The site on this target, a DUF306 domain-containing protein from Sphingomonadales, poses a problem of mixed chemistry. Exposed strand backbone needs hydrogen-bond partners, small apolar side chains offer little to grip, and charged residues lie close by. A binder must cover the apolar surface without stranding the polar groups. Every structure and binding call here comes from prediction, not measurement.

Target sequence: MKKCTAFSAAALTAAFLALAGCTGDTATRPPAEVPPPAASGLSGTSWKLVNFQSSDDAQGTATPGEGRSYTLEFGADGALAMQLDCNRGRATYAAGASNALTIGPVASTRALCPQPDIGQTLAARLPDVASYTLRDGHLFLALKMDGGIFEFAPL

Starting minibinder: GEEYIKFFNGANGAPSEKEARAFKRWLREEKGVKDLPDDENPYLIPDKYLDEFAEYFREYLRR

Modelled complex:
């Protein structure tokens, strides 16, 4: 039924082309300025990594190297797409109550990117994310057990 | 060259061997994929199937 009755276009009542008149036929015509509401505020958003604040004293705060790009793209269907500098990655995500966030296993391409490559740390730690915060236009992903915080700016 | 998916471990981990085999079977049977290695390593999956990975494992996090 998704194709809502193309019958009217094909052969049905003649002077009725109007019936095939699917003006407003897919009443699901989404306006460009009205994205689907995100249940969590994440769906449909894209982010660029700013830093990782590890709680490991030896590592402190890590930042992307100049010219490197690490991004997250939260799909409406629970897909999480990522750019890991010269690599691409994919995972799934689920947002829950109280800003809970769970990210499933991460899969990526395995090209050797220029070093240092914080993308390997990002990909390895994303499944440890437990929650998210949207603040001042930025996204913060907190790791479980106080493991650290990834900060992202909007794309 | 043939490049393969890299998996990363974490709290939710990589798919189990059983789940990886199920994913390869799904690629063959539901997506018509014909270029998968038929070997004993269930994680040898070409990286061009990254989008299918996300599609197949969408329900992985349902709890």
């Amino acid at each position: 039924m998704k194709k809502c009755t193309a019958f009217s276009a094909a052969a049905l009542t003649a002077a009725f082309l109007a019936l095939a008149g699917c003006t407003g036929d897919t009443a699901t015509r989404p306006p460009a300025e009205v994205p689907p509401p995100a249940a969590s505020g994440l769906s449909g958003t894209s982010w660029k990594l700013v830093n990782f604040q590890s709680s490991d004293d030896a590592q402190g705060t890590a930042t992307p190297g100049e010219g490197r790009s690490y991004t997250l793209e939260f799909g409406a269907d629970g897909a999480l797409a990522m750019q890991l500098d010269c690599n691409r990655g994919r995972a799934t995500y689920a947002a829950g109550a109280s800003n809970a966030l769970t990210i499933g296993p991460v899969a990526s391409t395995r090209a050797l990117c220029p070093q240092p490559d914080i993308g390997q740390t990002l990909a390895a730690r994303l499944p440890d994310v437990a929650s998210y915060t949207l603040r001042d236009g930025h996204l913060f992903l907190a790791l479980k057990m106080d493991g650290g915080i990834f900060e992202f700016a909007p794309l | 060259g043939e490049e393969y998916i890299k998996f990363f471990n974490g709290a939710n981990g990589a798919p189990s061997e059983k789940e990886a085999r199920a994913f390869k079977r799904w690629l063959r049977e539901e997506k018509g994929v014909k270029d998968l290695p038929d070997d004993e390593n269930p994680y040898l999956i070409p990286d061009k199937y990254l989008d299918e990975f996300a599609e197949y494992f969408r329900e992985y996090l349902r709890r």

At the start, the binder's Lys6 and Phe8 pair backbone to backbone with target Ser108 and Val106, while its second helix lies over target Arg90, Pro105 and Ala107. Each mutant is built on and compared with the reference, the best design so far. Target residues are marked as such, and all others are the binder's.

## Position 15

Valine in place of Pro15 is flagged as a predicted affinity gain. Both loop residues pack on target Pro105, so the contacts do not explain the difference. Valine may fit that ring better or let the loop relax. This mutant becomes the reference.

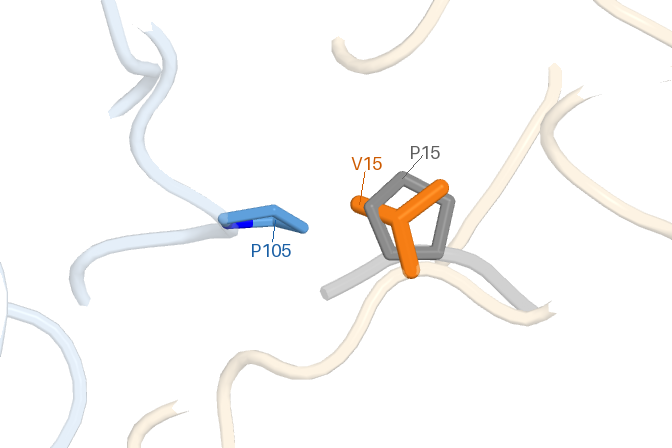
Valine in place of Pro15 beside target Pro105, with the old side chain gray, the new one orange and target residues blue. Here and below, any dashes link polar atoms that lie close in one sampled model; the discussion ignores those that don't recur across predictions.

## Position 57

With tyrosine in place of Phe57, the interface is predicted to weaken. This second-helix ring keeps target Pro105 and adds target Thr92, but the binder shifts, and Tyr4 and Ile5 lose their backbone hydrogen bonds to target Arg110. Those losses may outweigh the added contact. Phe57 stays.

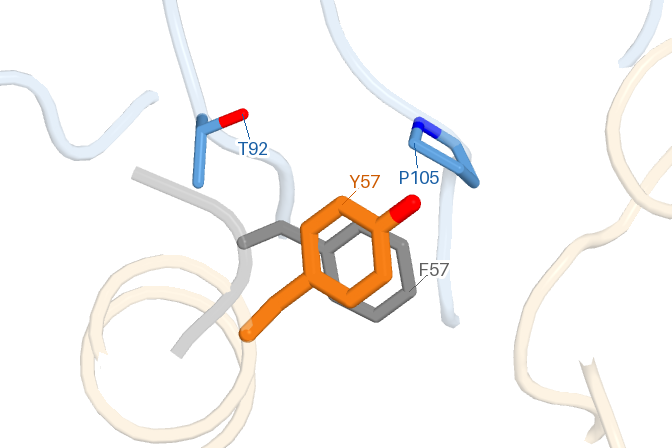
Tyrosine in place of Phe57, with target Thr92 and Pro105.

## Positions 4 and 5

Carrying methionine in place of both Tyr4 and Ile5, the binder is greatly impaired in predicted binding. Met5 still rests on target Ala107, but Met4 only grazes the target, and both backbone bonds to target Arg110 disappear. Flexible side chains may hold this loop less firmly, though neither substitution can be blamed alone.

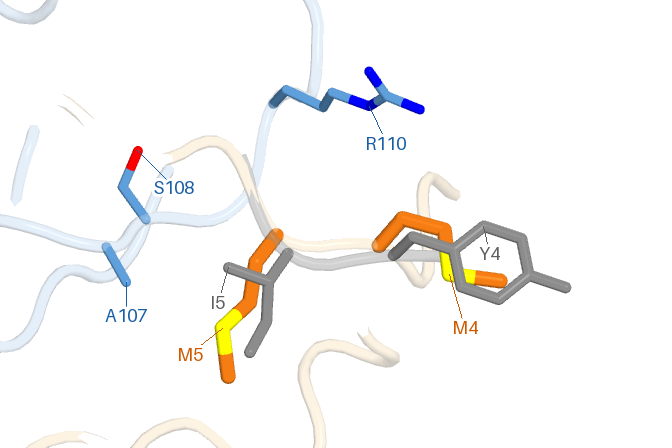
Methionine in place of Tyr4 and Ile5, with target Ala107, Ser108 and Arg110.

## Position 47

The call for glutamate in place of Asp47 is that predicted binding stays about flat. Either acid packs on target Thr109, suggesting that this loop position has room for an extra methylene. The reference keeps Asp47.

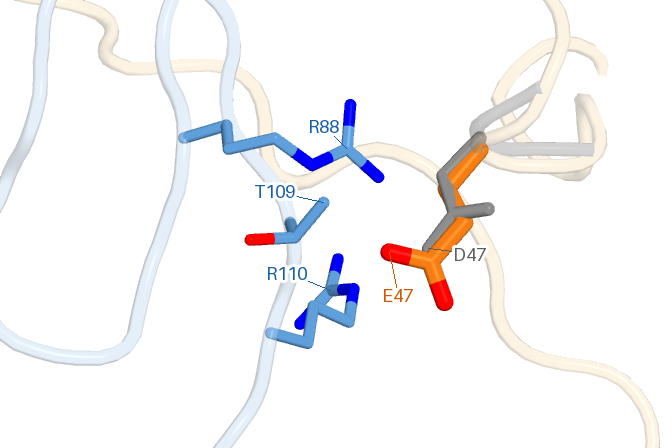
Glutamate in place of Asp47, with target Arg88, Thr109 and Arg110.

## Position 6

The sequence with alanine in place of Lys6 is predicted to bind more loosely. Strand pairing with target Ser108 and packing on target Arg110 survive, but alanine cannot make lysine's hydrogen bond to target Gln120. That long polar reach is the likely loss, and Lys6 stays.

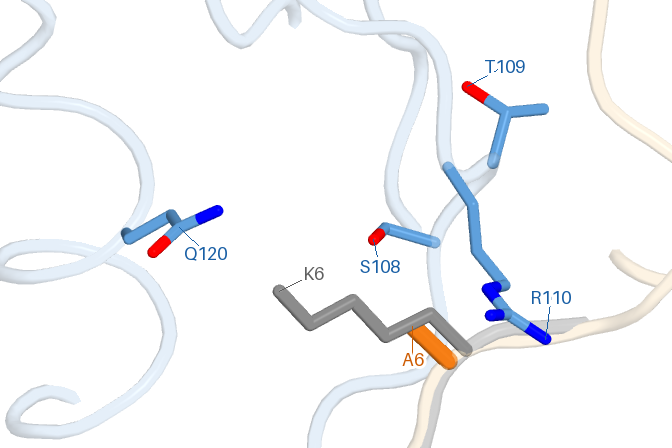
Alanine in place of Lys6, with target Ser108, Thr109, Arg110 and Gln120.

## Position 5

Phenylalanine in place of Ile5 is flagged as a predicted affinity loss. The ring still packs on target Ala107, but the backbone bond to target Arg110 goes and the pose shifts. A new salt bridge from Asp51 to target Arg88 does not compensate. Compact, branched isoleucine probably positions the loop better.

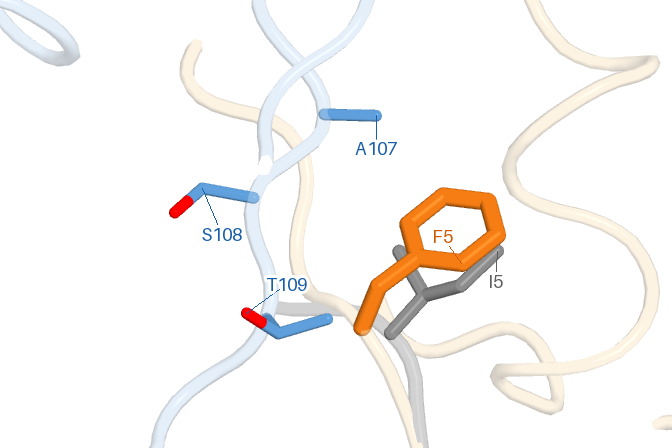
Phenylalanine in place of Ile5, with target Ala107, Ser108 and Thr109.

## Positions 12 and 54

With glutamine in place of Asn12 and arginine in place of Ala54, the predicted interface becomes far weaker, and the binder cannot be placed reliably. In the reference, Asn12 packs on target Lys144, and Ala54 lightly brushes target Arg90, Ala91 and Thr92. Arginine might crowd that surface and repel target Arg90, but the two substitutions cannot be separated.

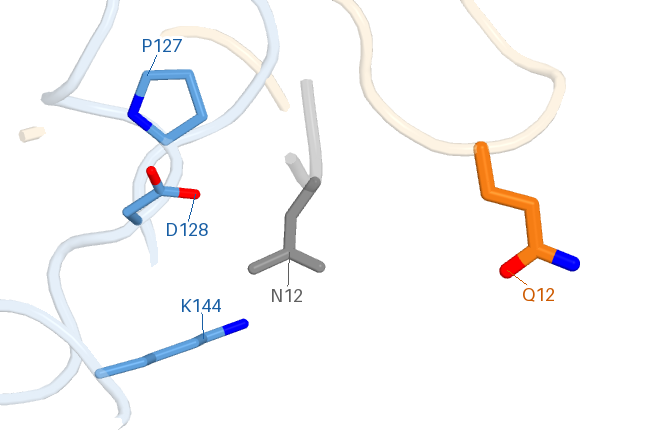
Glutamine in place of Asn12, laid onto the earlier pose beside target Pro127, Asp128 and Lys144.

## Positions 8 and 62

Carrying tyrosine in place of Phe8 and methionine in place of Arg62, the binder is essentially unchanged in predicted binding. Tyr8 keeps the strand pairing and the packing on target Val106, Gln120, Ala123 and Ala124, and adds hydrogen bonds to target Ser108 and Gln120. Neither residue at 62 has a steady contact. The new bonds may only repay the cost of burying a hydroxyl, or the substitutions may cancel. Neither is kept.

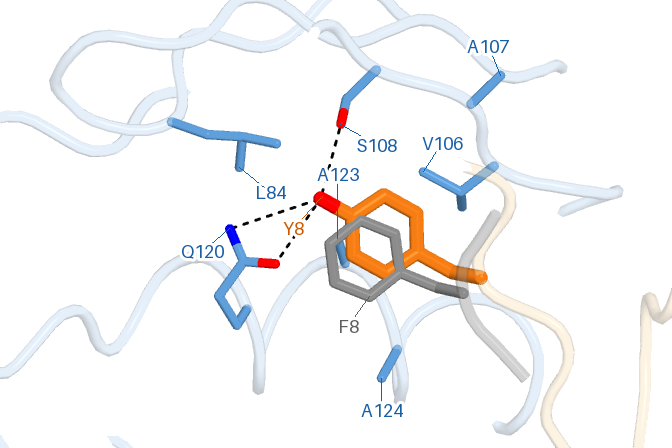
Tyrosine in place of Phe8, with target Val106, Ser108, Gln120, Ala123 and Ala124 among its neighbors.

## Position 62

The call for lysine in place of Arg62 is that predicted binding is sharply down. Neither side chain holds the target steadily, so local contacts give no explanation. Elsewhere, some contacts form, while Ile5 loses its bond to target Arg110 and Phe8 leaves target Gln120. Arg62 stays.

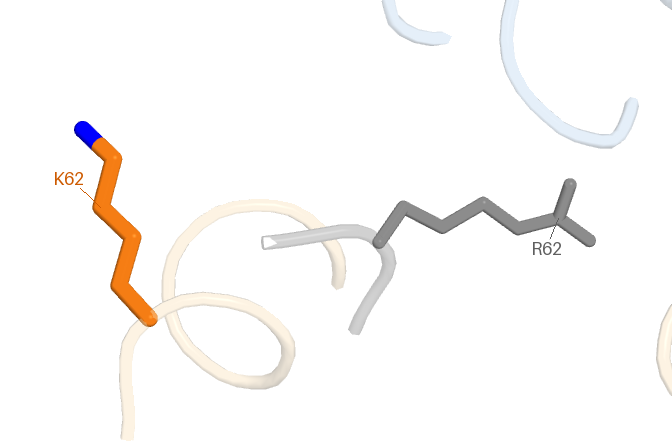
Lysine in place of Arg62, with no target residue close enough to draw.

## Positions 8 and 58

The sequence with tryptophan in place of Phe8 and histidine in place of Arg58 is predicted to bind far more loosely. The pose shifts, and Trp8 keeps its backbone bond to target Val106 but none of phenylalanine's packing, perhaps because the double ring is too large. His58 retains target Thr92 but loses arginine's salt bridge to target Asp77. Either loss could contribute.

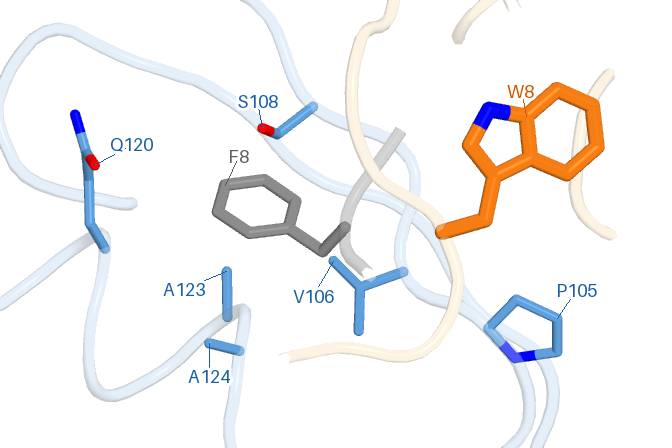
Tryptophan in place of Phe8, with target Val106, Gln120, Ala123 and Ala124 among its neighbors.

## Positions 6 and 50

Glutamine in place of Lys6 with tyrosine in place of Leu50 is flagged as a large predicted affinity loss. No dependable binding arrangement emerges. In the reference, Lys6 bonds to target Gln120, and Leu50 nests among target Arg88, Arg90, Ala107 and Ser108. A rigid ring may not fit that space, though the loss of lysine could also matter.

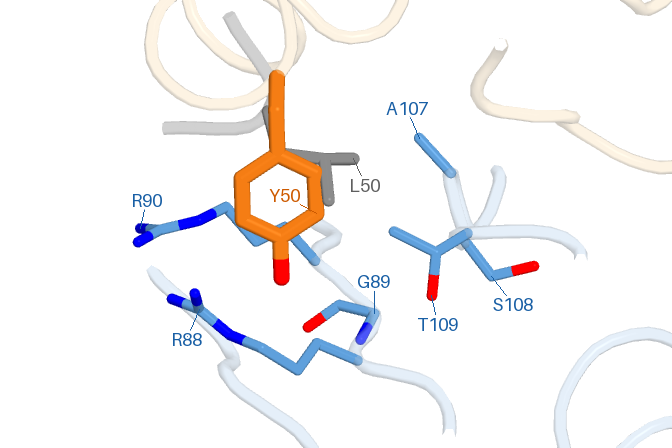
Tyrosine in place of Leu50, with target Arg88, Arg90, Ala107 and Ser108 among its neighbors.

## Position 58

With glutamine in place of Arg58, the interface is predicted to become much weaker. Arginine makes a salt bridge to target Asp77, hydrogen-bonds to its backbone and packs on target Gly78 and Thr92. Glutamine keeps only the last of these, and the distant bonds to target Arg110 also go. As histidine likewise loses the acid, this helix position appears to need both length and positive charge.

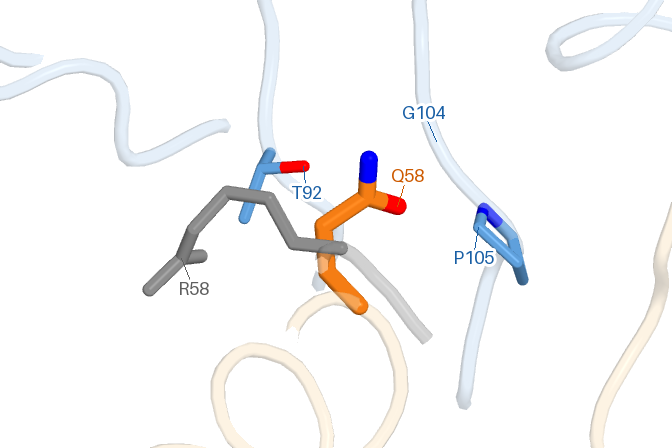
Glutamine in place of Arg58, with target Thr92, Gly104 and Pro105.

## Position 10

Carrying isoleucine in place of Gly10, the binder is impaired in predicted binding. Glycine just skims target Ala124, whereas isoleucine finds no lasting partner, and Tyr4 and Ile5 lose their bonds to target Arg110. The loop may need a backbone shape that a branched residue resists. Gly10 stays.

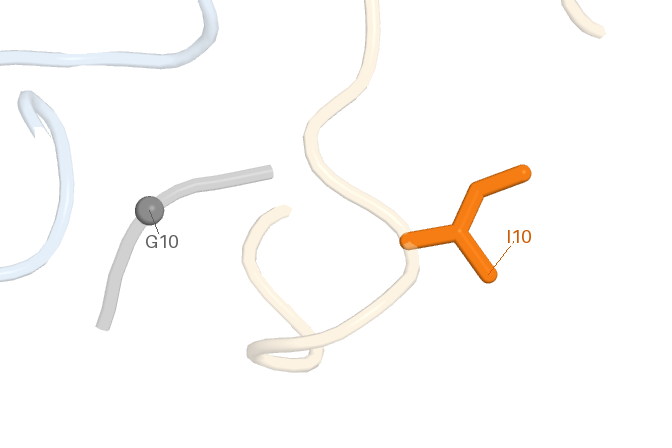
Isoleucine in place of Gly10, with no target residue near enough to show.

## Position 11

The call for glycine in place of Ala11 is that predicted binding falls steeply. A faint contact with target Asp128 gives way to one with target Ala124. The binder shifts, losing contacts from Ile5 to target Arg110 and from Leu50 to target Ser108. Alanine's methyl group may matter mainly by restraining the loop.

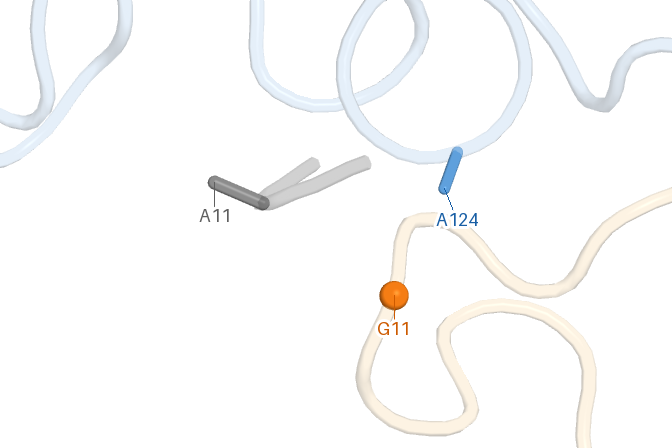
Glycine in place of Ala11, with target Ala124.

## Positions 57 and 59

The sequence with tyrosine in place of Phe57 and lysine in place of Glu59 is predicted to bind more tightly. Tyr57 again spans target Thr92 and Pro105, this time without costing the bonds to target Arg110. Glu59 has no steady contact, but Lys59 packs on target Glu33 and forms a backbone hydrogen bond with target Val34.

Reversing the charge plausibly lets the helix engage this acidic spot on a proline-rich target loop. Since Tyr57 alone is unfavorable, adding Lys59 makes the difference, although lysine is untested without the tyrosine. Both substitutions enter the reference.

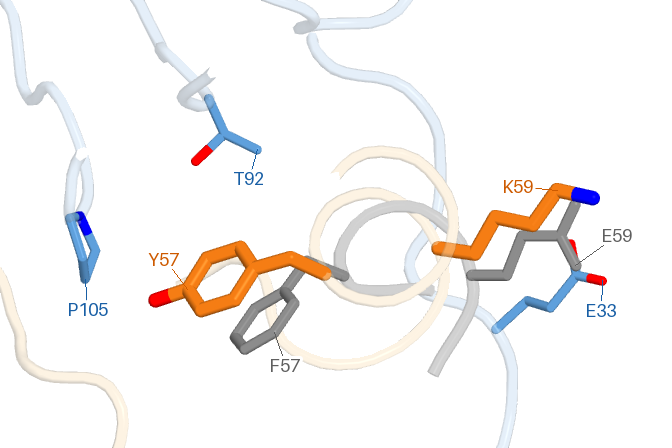
Tyrosine in place of Phe57 and lysine in place of Glu59, with target Glu33, Thr92 and Pro105.

## Position 5 on the new reference

Phenylalanine in place of Ile5 is flagged here as a large predicted affinity loss. Packing on target Ala107 persists, but positions 4 and 5 both lose their backbone bonds to target Arg110. The same local pattern on two backgrounds suggests that the ring disturbs this loop. Ile5 stays.

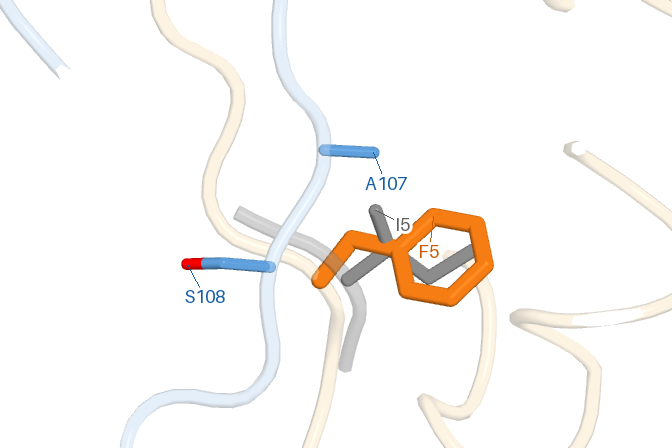
Phenylalanine in place of Ile5, with target Ala107 and Ser108.

## Position 51

With glutamate in place of Asp51, the predicted interface is neither clearly stronger nor weaker. Both acids form a salt bridge from the second helix to target Arg90, whose flexible side chain can presumably meet either length. The reference keeps Asp51.

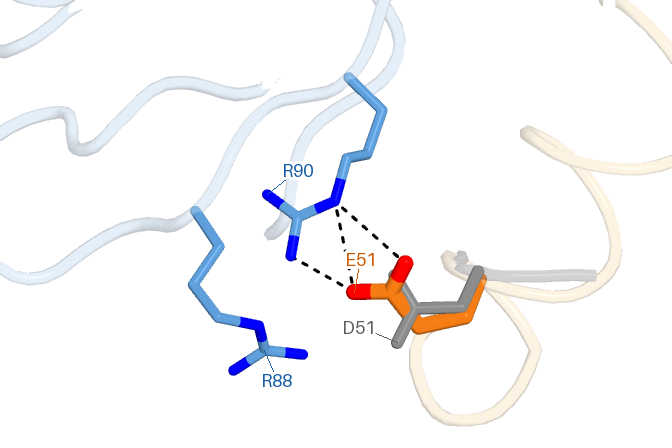
Glutamate in place of Asp51, with target Arg88 and Arg90.

## What this target wants

The best design carries Val15, Tyr57 and Lys59. Its interface is modelled with confidence, and its predicted binding is far better than the start's.

Final minibinder: GEEYIKFFNGANGAVSEKEARAFKRWLREEKGVKDLPDDENPYLIPDKYLDEFAEYYRKYLRR

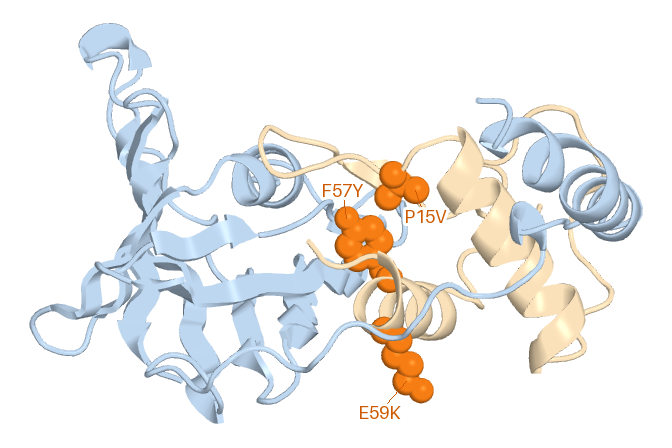
The whole final complex, target pale blue and binder pale orange, with side chains that differ from the start as orange spheres.

The predictions favor a short strand paired with target Val106 and Ser108, preceded by Tyr4 and Ile5 presenting their backbone to target Arg110. They favor lysine at 6 to reach target Gln120, and a single aromatic ring at 8 against target Ala123 and Ala124. In the following loop, they support keeping Gly10, Ala11 and Asn12, which hydrogen-bonds to target Pro127 and Lys144 in the final model, and placing valine at 15 on target Pro105.

Along the second helix, the favored pattern is leucine at 50, an acid at 51 for target Arg90, alanine at 54 and arginine at 58 for target Asp77. Tyrosine at 57 is favored together with lysine at 59 beside target Glu33. Arg62 is worth retaining and ultimately packs on target Val34 and Thr92. Either acid serves at 47 or 51.

The predictions argue against phenylalanine at 5, alanine at 6, isoleucine at 10, glycine at 11, a shorter neutral residue at 58 and lysine at 62. Extra bulk at 50 or 54, or tryptophan at 8, is suspect on the evidence of double mutants only. Many disfavored mutants lose a backbone bond to target Arg110 even when the substitution lies far away, so added contacts should be weighed against what they displace.